A lysine jutted from a helix on the target, a DUF2203 domain-containing protein from Planctomycetota, offering both a charged tip and a long, greasy stem. Two helices of a 65-residue minibinder lay against the surrounding surface. Every structure and every change in binding described here was computed, not measured.

Target sequence: MGSEKDASDSQSAEKQFTVDSANKTLPLVRAIVRDIVELYRDVSERKSRLEGLRKRRGKSSQSQDDPYREEVEQIQQDLDKDVAKLQGFVDELNDIGIELKDPAVGLVDFPTQMDGKTAFLCWQLGETEVQFWHTVEAGYANKEPLTTRPTDHAV

Starting binder: NSEEEEEEIEREVLDLFQKLMEKLMEAGDRKKGIEVFKIFFKFMSKGRLEELEEEFKKMIKEAEQ

Modelled complex:
């Protein structure tokens, strides 16, 4: 009977969104996520090209007389800077309480409450507004439209 | 009545928030956009709408410079 099993109940306050506050935040979120998606794609392409360069030259890049050594080092340095810049964009999302789920397509989760329980509103770059949610257990793959919430009367 | 007055100032605050955010995003000032979001979220959740309105008007004026 240890007290460590209560660590998840530390009662840390987390930022909670409503559908309205999430939608009103979208101009900012869209700007950040667009930069994430664009930089992630660019970094991924440059990494792939660099891997191709290293494979075509075999392992000759361990030689100090390699005529391409300086170019490869510069490409790597530029990539390292852009990876750090990408992390900075992710930190901006985290600073406003939003979780990045997929940098390739720009998928994010807004923490929310559904019927008094923690859930997530999910949004992907290109969507005009927040339209879906999911439970912690179900995940994005089993997201549900907001129109299936039990608060609406059938007419 | 005071319920209608509160609704009016809430609409004005939301309009100011949208206008300010649009100007900041047009200017590329994402850091300020994050600050505005934090102020908006804090005060809207605590119902301090008159203070928020004043702050947003000040920030819009600064952004127009």
């Amino acid at each position: 009977m240890g007290s460590e099993k209560d660590a998840s109940d530390s009662q840390s306050a987390e930022k909670q969104f409503t559908v309205d506050s999430a939608n009103k935040t979208l101009p900012l979120v869209r700007a950040i996520v667009r930069d994430i998606v664009e930089l992630y794609r660019d970094v991924s392409e440059r990494k792939s090209r660099l891997e191709g360069l290293r494979k075509r030259r075999g392992k000759s890049s361990q030689s100090q007389d390699d005529p391409y050594r300086e170019e490869v080092e510069q490409i790597q340095q530029d990539l390292d800077k852009d990876v750090a810049k990408l992390q900075g964009f992710v930190d901006e999302l985290n600073d406003i309480g939003i979780e990045l789920k997929d940098p390739a397509v720009g998928l994010v989760d807004f923490p929310t409450q559904m019927d008094g329980k923690t859930a997530f509103l999910c949004w992907q770059l290109g969507e005009t507004e927040v339209q879906f949610w999911h439970t912690v257990e179900a995940g994005y793959a089993n997201k549900e439209p907001l129109t299936t919430r039990p608060t609406d009367h059938a007419v | 009545n005071s319920e209608e007055e509160e609704e009016e100032i809430e609409r004005e605050v939301l309009d100011l928030f949208q206008k300010l955010m649009e100007k900041l995003m047009e200017a590329g000032d994402r850091k300020k956009g994050i600050e505005v979001f934090k102020i908006f979220f804090k005060f809207m959740s605590k119902g301090r709408l008159e203070e928020l309105e004043e702050e947003f008007k000040k920030m819009i004026k600064e952004a127009e410079q």

Each round changed the incumbent, the best design so far, and was judged against it.

## Round 1: F41Q

Binder F41, on the second helix, rested against target K15 and Q16. The prediction for F41Q was much stronger binding, and it became the incumbent. The glutamine packed on target E14 and K15 and hydrogen-bonded to the E14 backbone, while binder F17 and F40 picked up target T25 and S21. This polar edge probably suited an amide better than a ring.

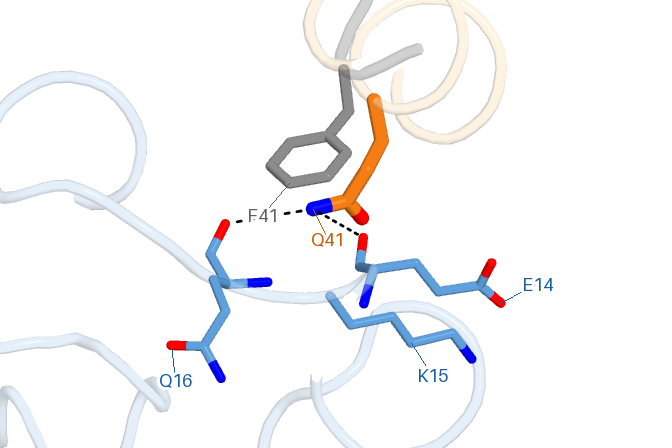
F41Q near target E14, K15 and Q16, with the old side chain gray, the new one orange and target residues blue. These views use one predicted model apiece and draw its polar contacts as dashes; some don't hold up in repeat predictions, and the text doesn't count them.

## Round 2: I34L

Binder I34, also on the second helix, touched target L28, E92 and I96. With I34L, the binder was predicted to rank alongside the incumbent, which stayed. Leucine kept L28 and E92 but let go of I96, suggesting some tolerance for a different nonpolar shape.

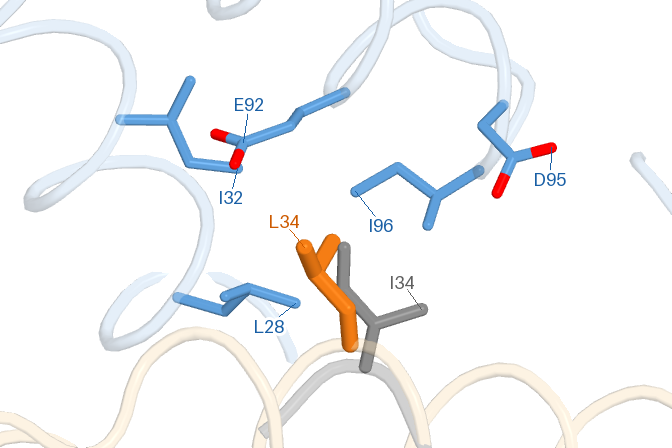
I34L near target L28, E92 and I96.

## Round 3: R30H

On the same helix, binder R30 lay across target L28 and I32, hydrogen-bonded to the A31 backbone and formed salt bridges with D35 and E92. Carrying R30H, the binder was expected to attach far less firmly. No reliable pose emerged. Histidine, shorter and mostly neutral, presumably could not bridge those acids.

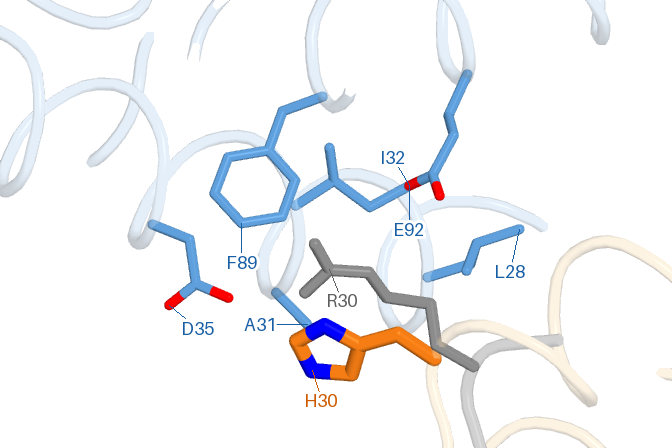
R30H near target A31, D35 and E92.

## Round 4: F17Y

Binder F17, on the first helix, packed against target K24 and T25. Once F17Y was in the sequence, predicted affinity was much lower. Tyrosine traded that packing for a hydrogen bond to the K24 backbone, and binder Q18 and M21 lost contacts. Accommodating the hydroxyl may have shifted the helix.

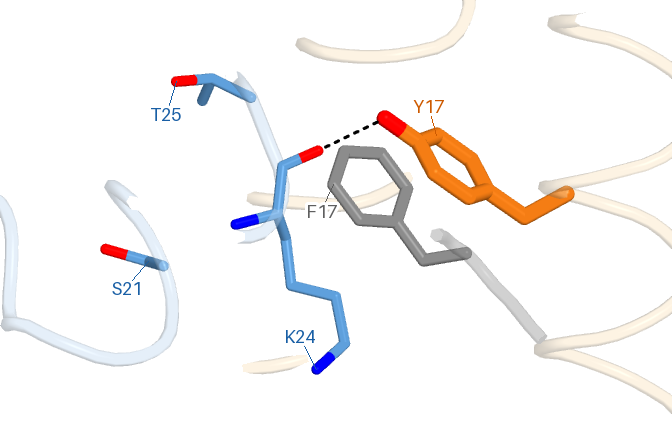
F17Y near target K24 and T25.

## Round 5: F17N+Q18E

Binder F17 and its neighbor Q18 both leaned on target K24. When F17N+Q18E was applied, computed binding fell steeply. The model could not place the binder with confidence. Losing nonpolar cover for the lysine was a plausible cause, though the two changes could not be separated.

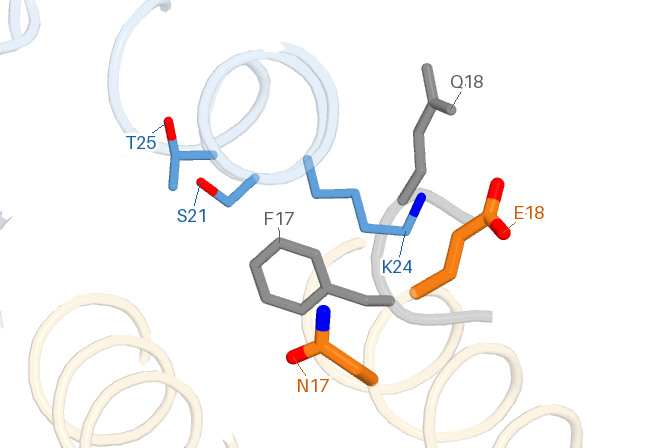
F17N+Q18E near target S21, K24 and T25.

## Round 6: L14Y

Binder L14, a turn earlier on the first helix, touched target S21 and K24. L14Y weakened predicted binding. Tyrosine reached target D20 and kept K24 but left S21, and binder F17 slipped off target T25. The ring was perhaps too bulky to sit as leucine had.

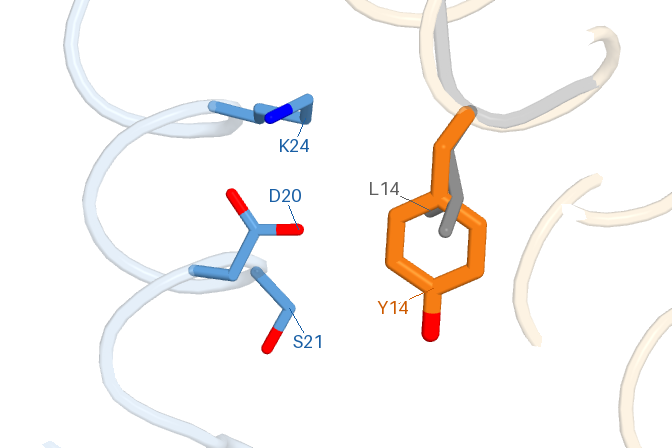
L14Y near target D20, S21 and K24, with the old binder laid onto the new pose.

## Round 7: F37Y

Binder F37, on the second helix, sat against target F17, T25 and I96. With F37Y, the binder was predicted to rank below the incumbent. Tyrosine kept those partners, although binder F17 again lost target T25. A hydroxyl likely added bulk and polarity to a largely nonpolar patch.

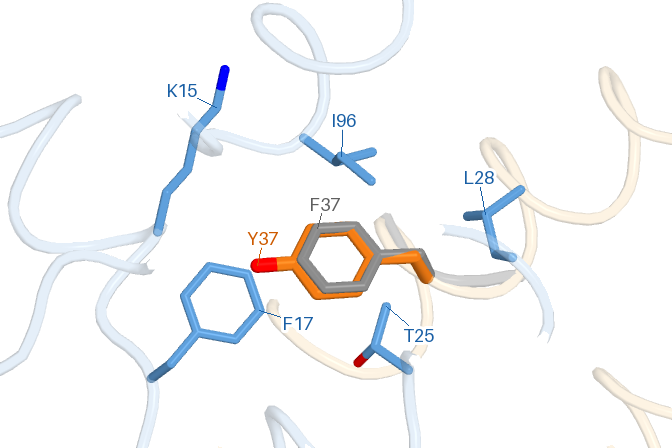
F37Y near target F17, T25 and I96.

## Round 8: F17M

Binder F17 still rested on target K24 and T25. Carrying F17M, the binder was expected to attach more firmly, and this became the incumbent. Methionine held K24, while binder M21 took over the T25 contact. A flexible nonpolar chain may have followed the lysine's stem more comfortably than a ring.

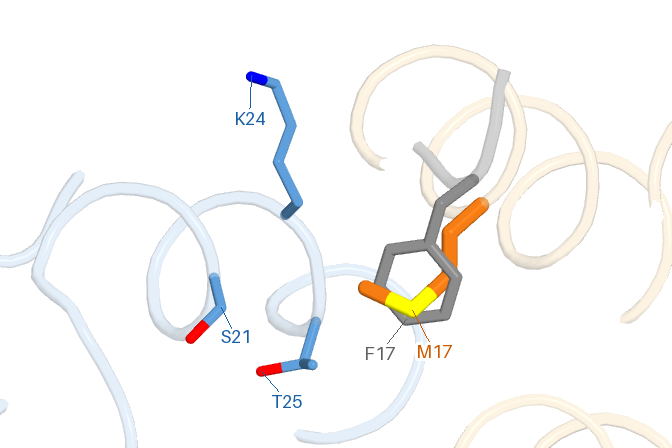
F17M near target K24 and T25.

## Round 9: R30T

Binder R30 now touched target F89 as well as L28, A31, I32, D35 and E92. Once R30T was in place, predicted affinity was lower. Threonine reached only I32, which binder I34 also picked up, and binder Q41 lost target K15. The vanished salt bridges probably mattered, as with histidine.

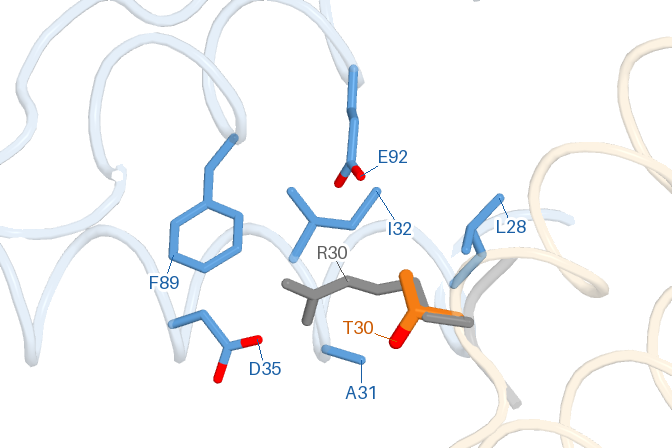
R30T near target I32, D35 and E92.

## Round 10: L14Y+E22V

On the first helix, binder L14 touched target D20, S21 and K24, and binder E22 touched target P27. With L14Y+E22V applied, modelled binding dropped sharply. No dependable pose was found. Tyrosine had already hurt an earlier incumbent, but valine's share of the loss was unknown.

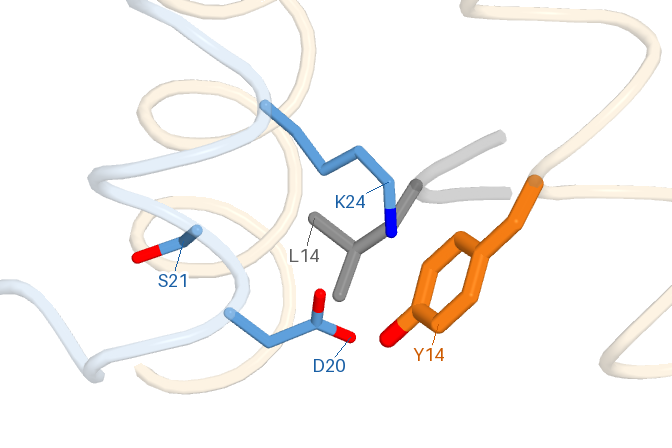
L14Y near target D20, S21 and K24, with the variant laid onto the earlier design's pose.

## Round 11: M17L

Binder M17 lay along target K24. M17L greatly weakened predicted binding. The binder's placement became uncertain, leaving no contacts to explain why. Since methionine and phenylalanine had both fared better, leucine's branched shape may have fitted poorly despite being nonpolar.

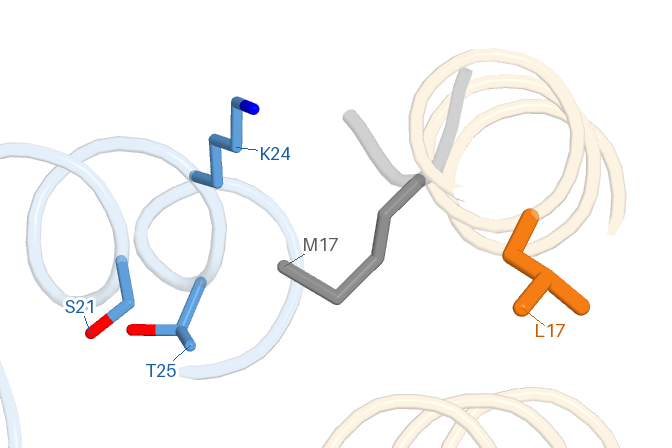
M17L near target S21, K24 and T25.

## Round 12: L14T+E22Q

Binder L14 still covered target D20, S21 and K24, and binder E22 met target P27. With L14T+E22Q, the binder was predicted to rank far below the incumbent. Threonine retained only K24, glutamine found no lasting partner, and binder M21 and R30 shed packing. Either change could have loosened the first helix.

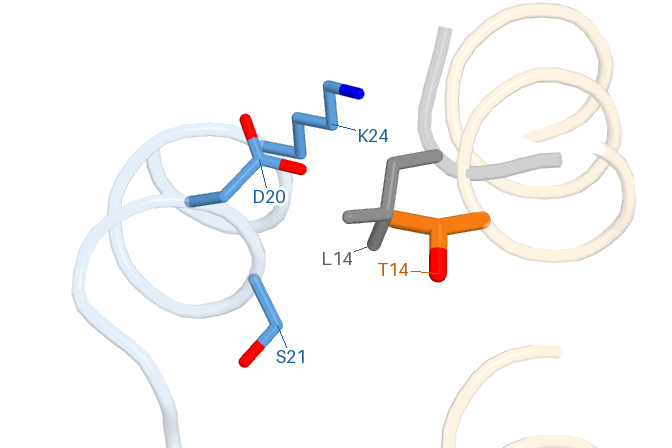
L14T near target D20, S21 and K24.

## Round 13: L14G

This time binder L14, with the same target partners, changed alone. Carrying L14G, the binder was expected to hold much less firmly. Glycine only grazed target K24, and binder M21, F40 and Q41 lost contacts. Removing the side chain likely left a gap, and glycine also tends to destabilize helices.

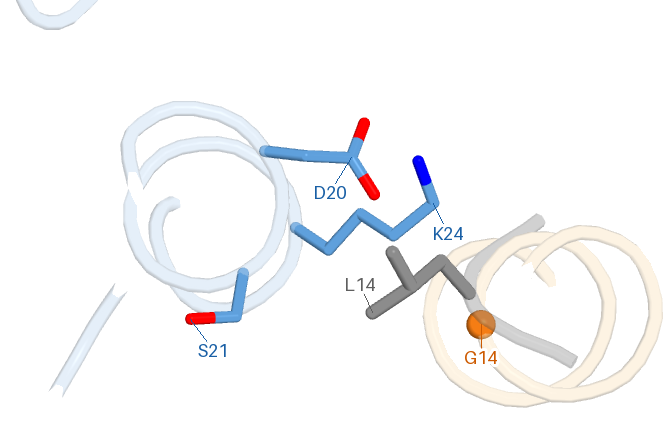
L14G near target D20, S21 and K24.

## Round 14: E22A

Binder E22 brushed target P27. Once E22A was in the sequence, computed affinity was much lower. Alanine made no persistent contact, binder M21 left target T25, and binder S45 met target E14. These small shifts did not readily explain so large a drop.

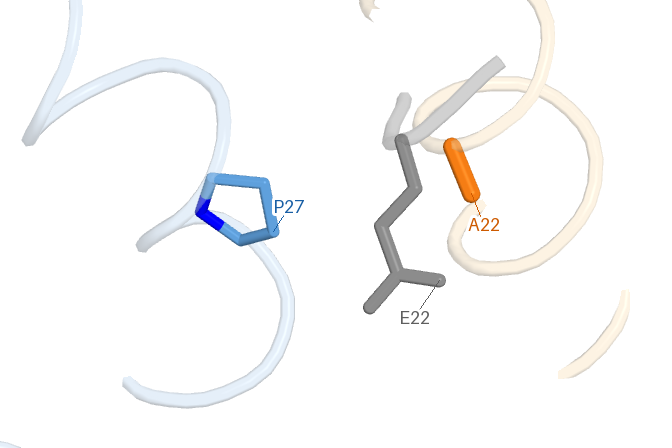
E22A near target P27.

## Round 15: R30F+I34D

Binder R30 paired with target D35 and E92, while binder I34 packed on target L28 and E92. When R30F+I34D was applied, predicted binding went down steeply. The complex had no trustworthy pose. Together the changes removed a positive charge and put a negative one beside acidic E92, a probable mismatch.

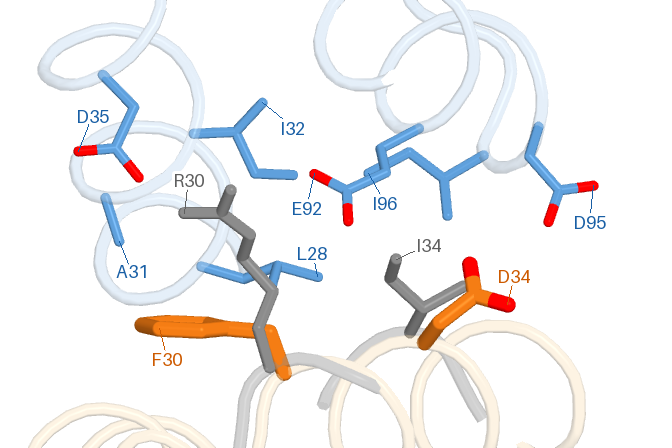
R30F+I34D near target L28, D35 and E92, with the variant laid onto the earlier design's pose.

## Round 16: E3K

Binder E3, at the start of the first helix, had no regular contact with the target. E3K left predicted binding about as it was, and the incumbent stayed. Lysine found no steady partner either, so the charge reversal was probably too remote to matter.

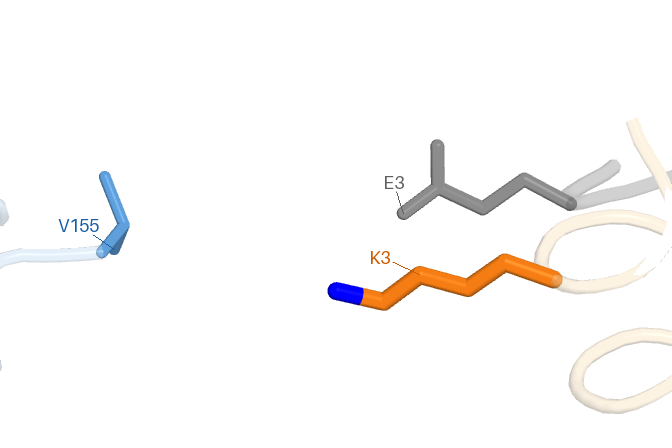
E3K shown with target V155.

## Round 17: I9L+F37V

Binder I9, on the first helix, made no sustained target contact, while binder F37 packed on target F17, T25 and I96. With I9L+F37V, the binder was predicted to rank above the incumbent and replaced it.

L9 stayed off the interface, and V37 kept target T25 and I96 but released F17. Binder Q41 and S45 gained packing on target E14. Meanwhile, binder D15 lost a salt bridge to target K24, and binder M21 and E22 left target T25 and P27, respectively. The smaller valine may have let the second helix settle closer, but neither change was tested alone.

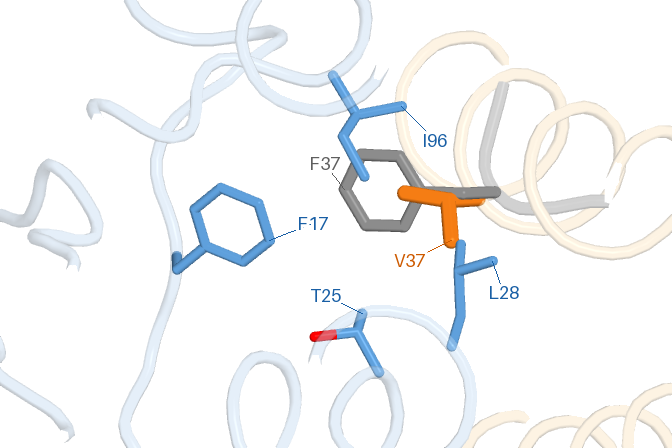
F37V near target F17, T25 and I96.

## What the target wanted

The best design carried I9L+F17M+F37V+F41Q. It had a confidently modelled interface and was predicted to bind far better than the start.

Final binder: NSEEEEEELEREVLDLMQKLMEKLMEAGDRKKGIEVVKIFQKFMSKGRLEELEEEFKKMIKEAEQ

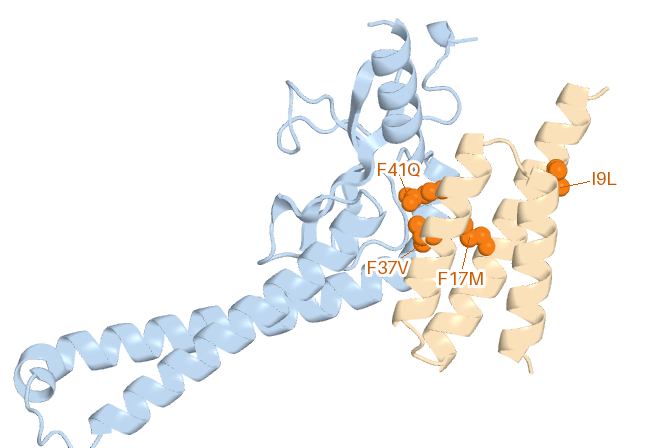
The final complex, with the target pale blue, the binder pale orange and side chains that differ from the start as orange spheres.

On the binder's first helix, the predictions favored leucine at 14 and methionine at 17 around target K24, with binder Q18 hydrogen-bonding to that lysine. Binder M21 and M25 covered target P27 and L28, though neither was varied. Glutamate was the safer choice at binder position 22, for unclear reasons.

On the second helix, they favored arginine at 30, long enough to cross target L28 and I32 and charged to meet D35 and E92. Position 34 accepted isoleucine or leucine. Position 37 suited a nonpolar side chain against target T25 and I96, with valine favored in the company of I9L. Binder K38, never varied, paired with target D95. Position 41 preferred glutamine, which in the final model packed on target E14 and K15 and hydrogen-bonded to the I96 backbone.

The predictions argued against tyrosine at binder positions 14, 17 and 37, glycine at 14, leucine at 17, alanine at 22, and giving up the arginine at 30.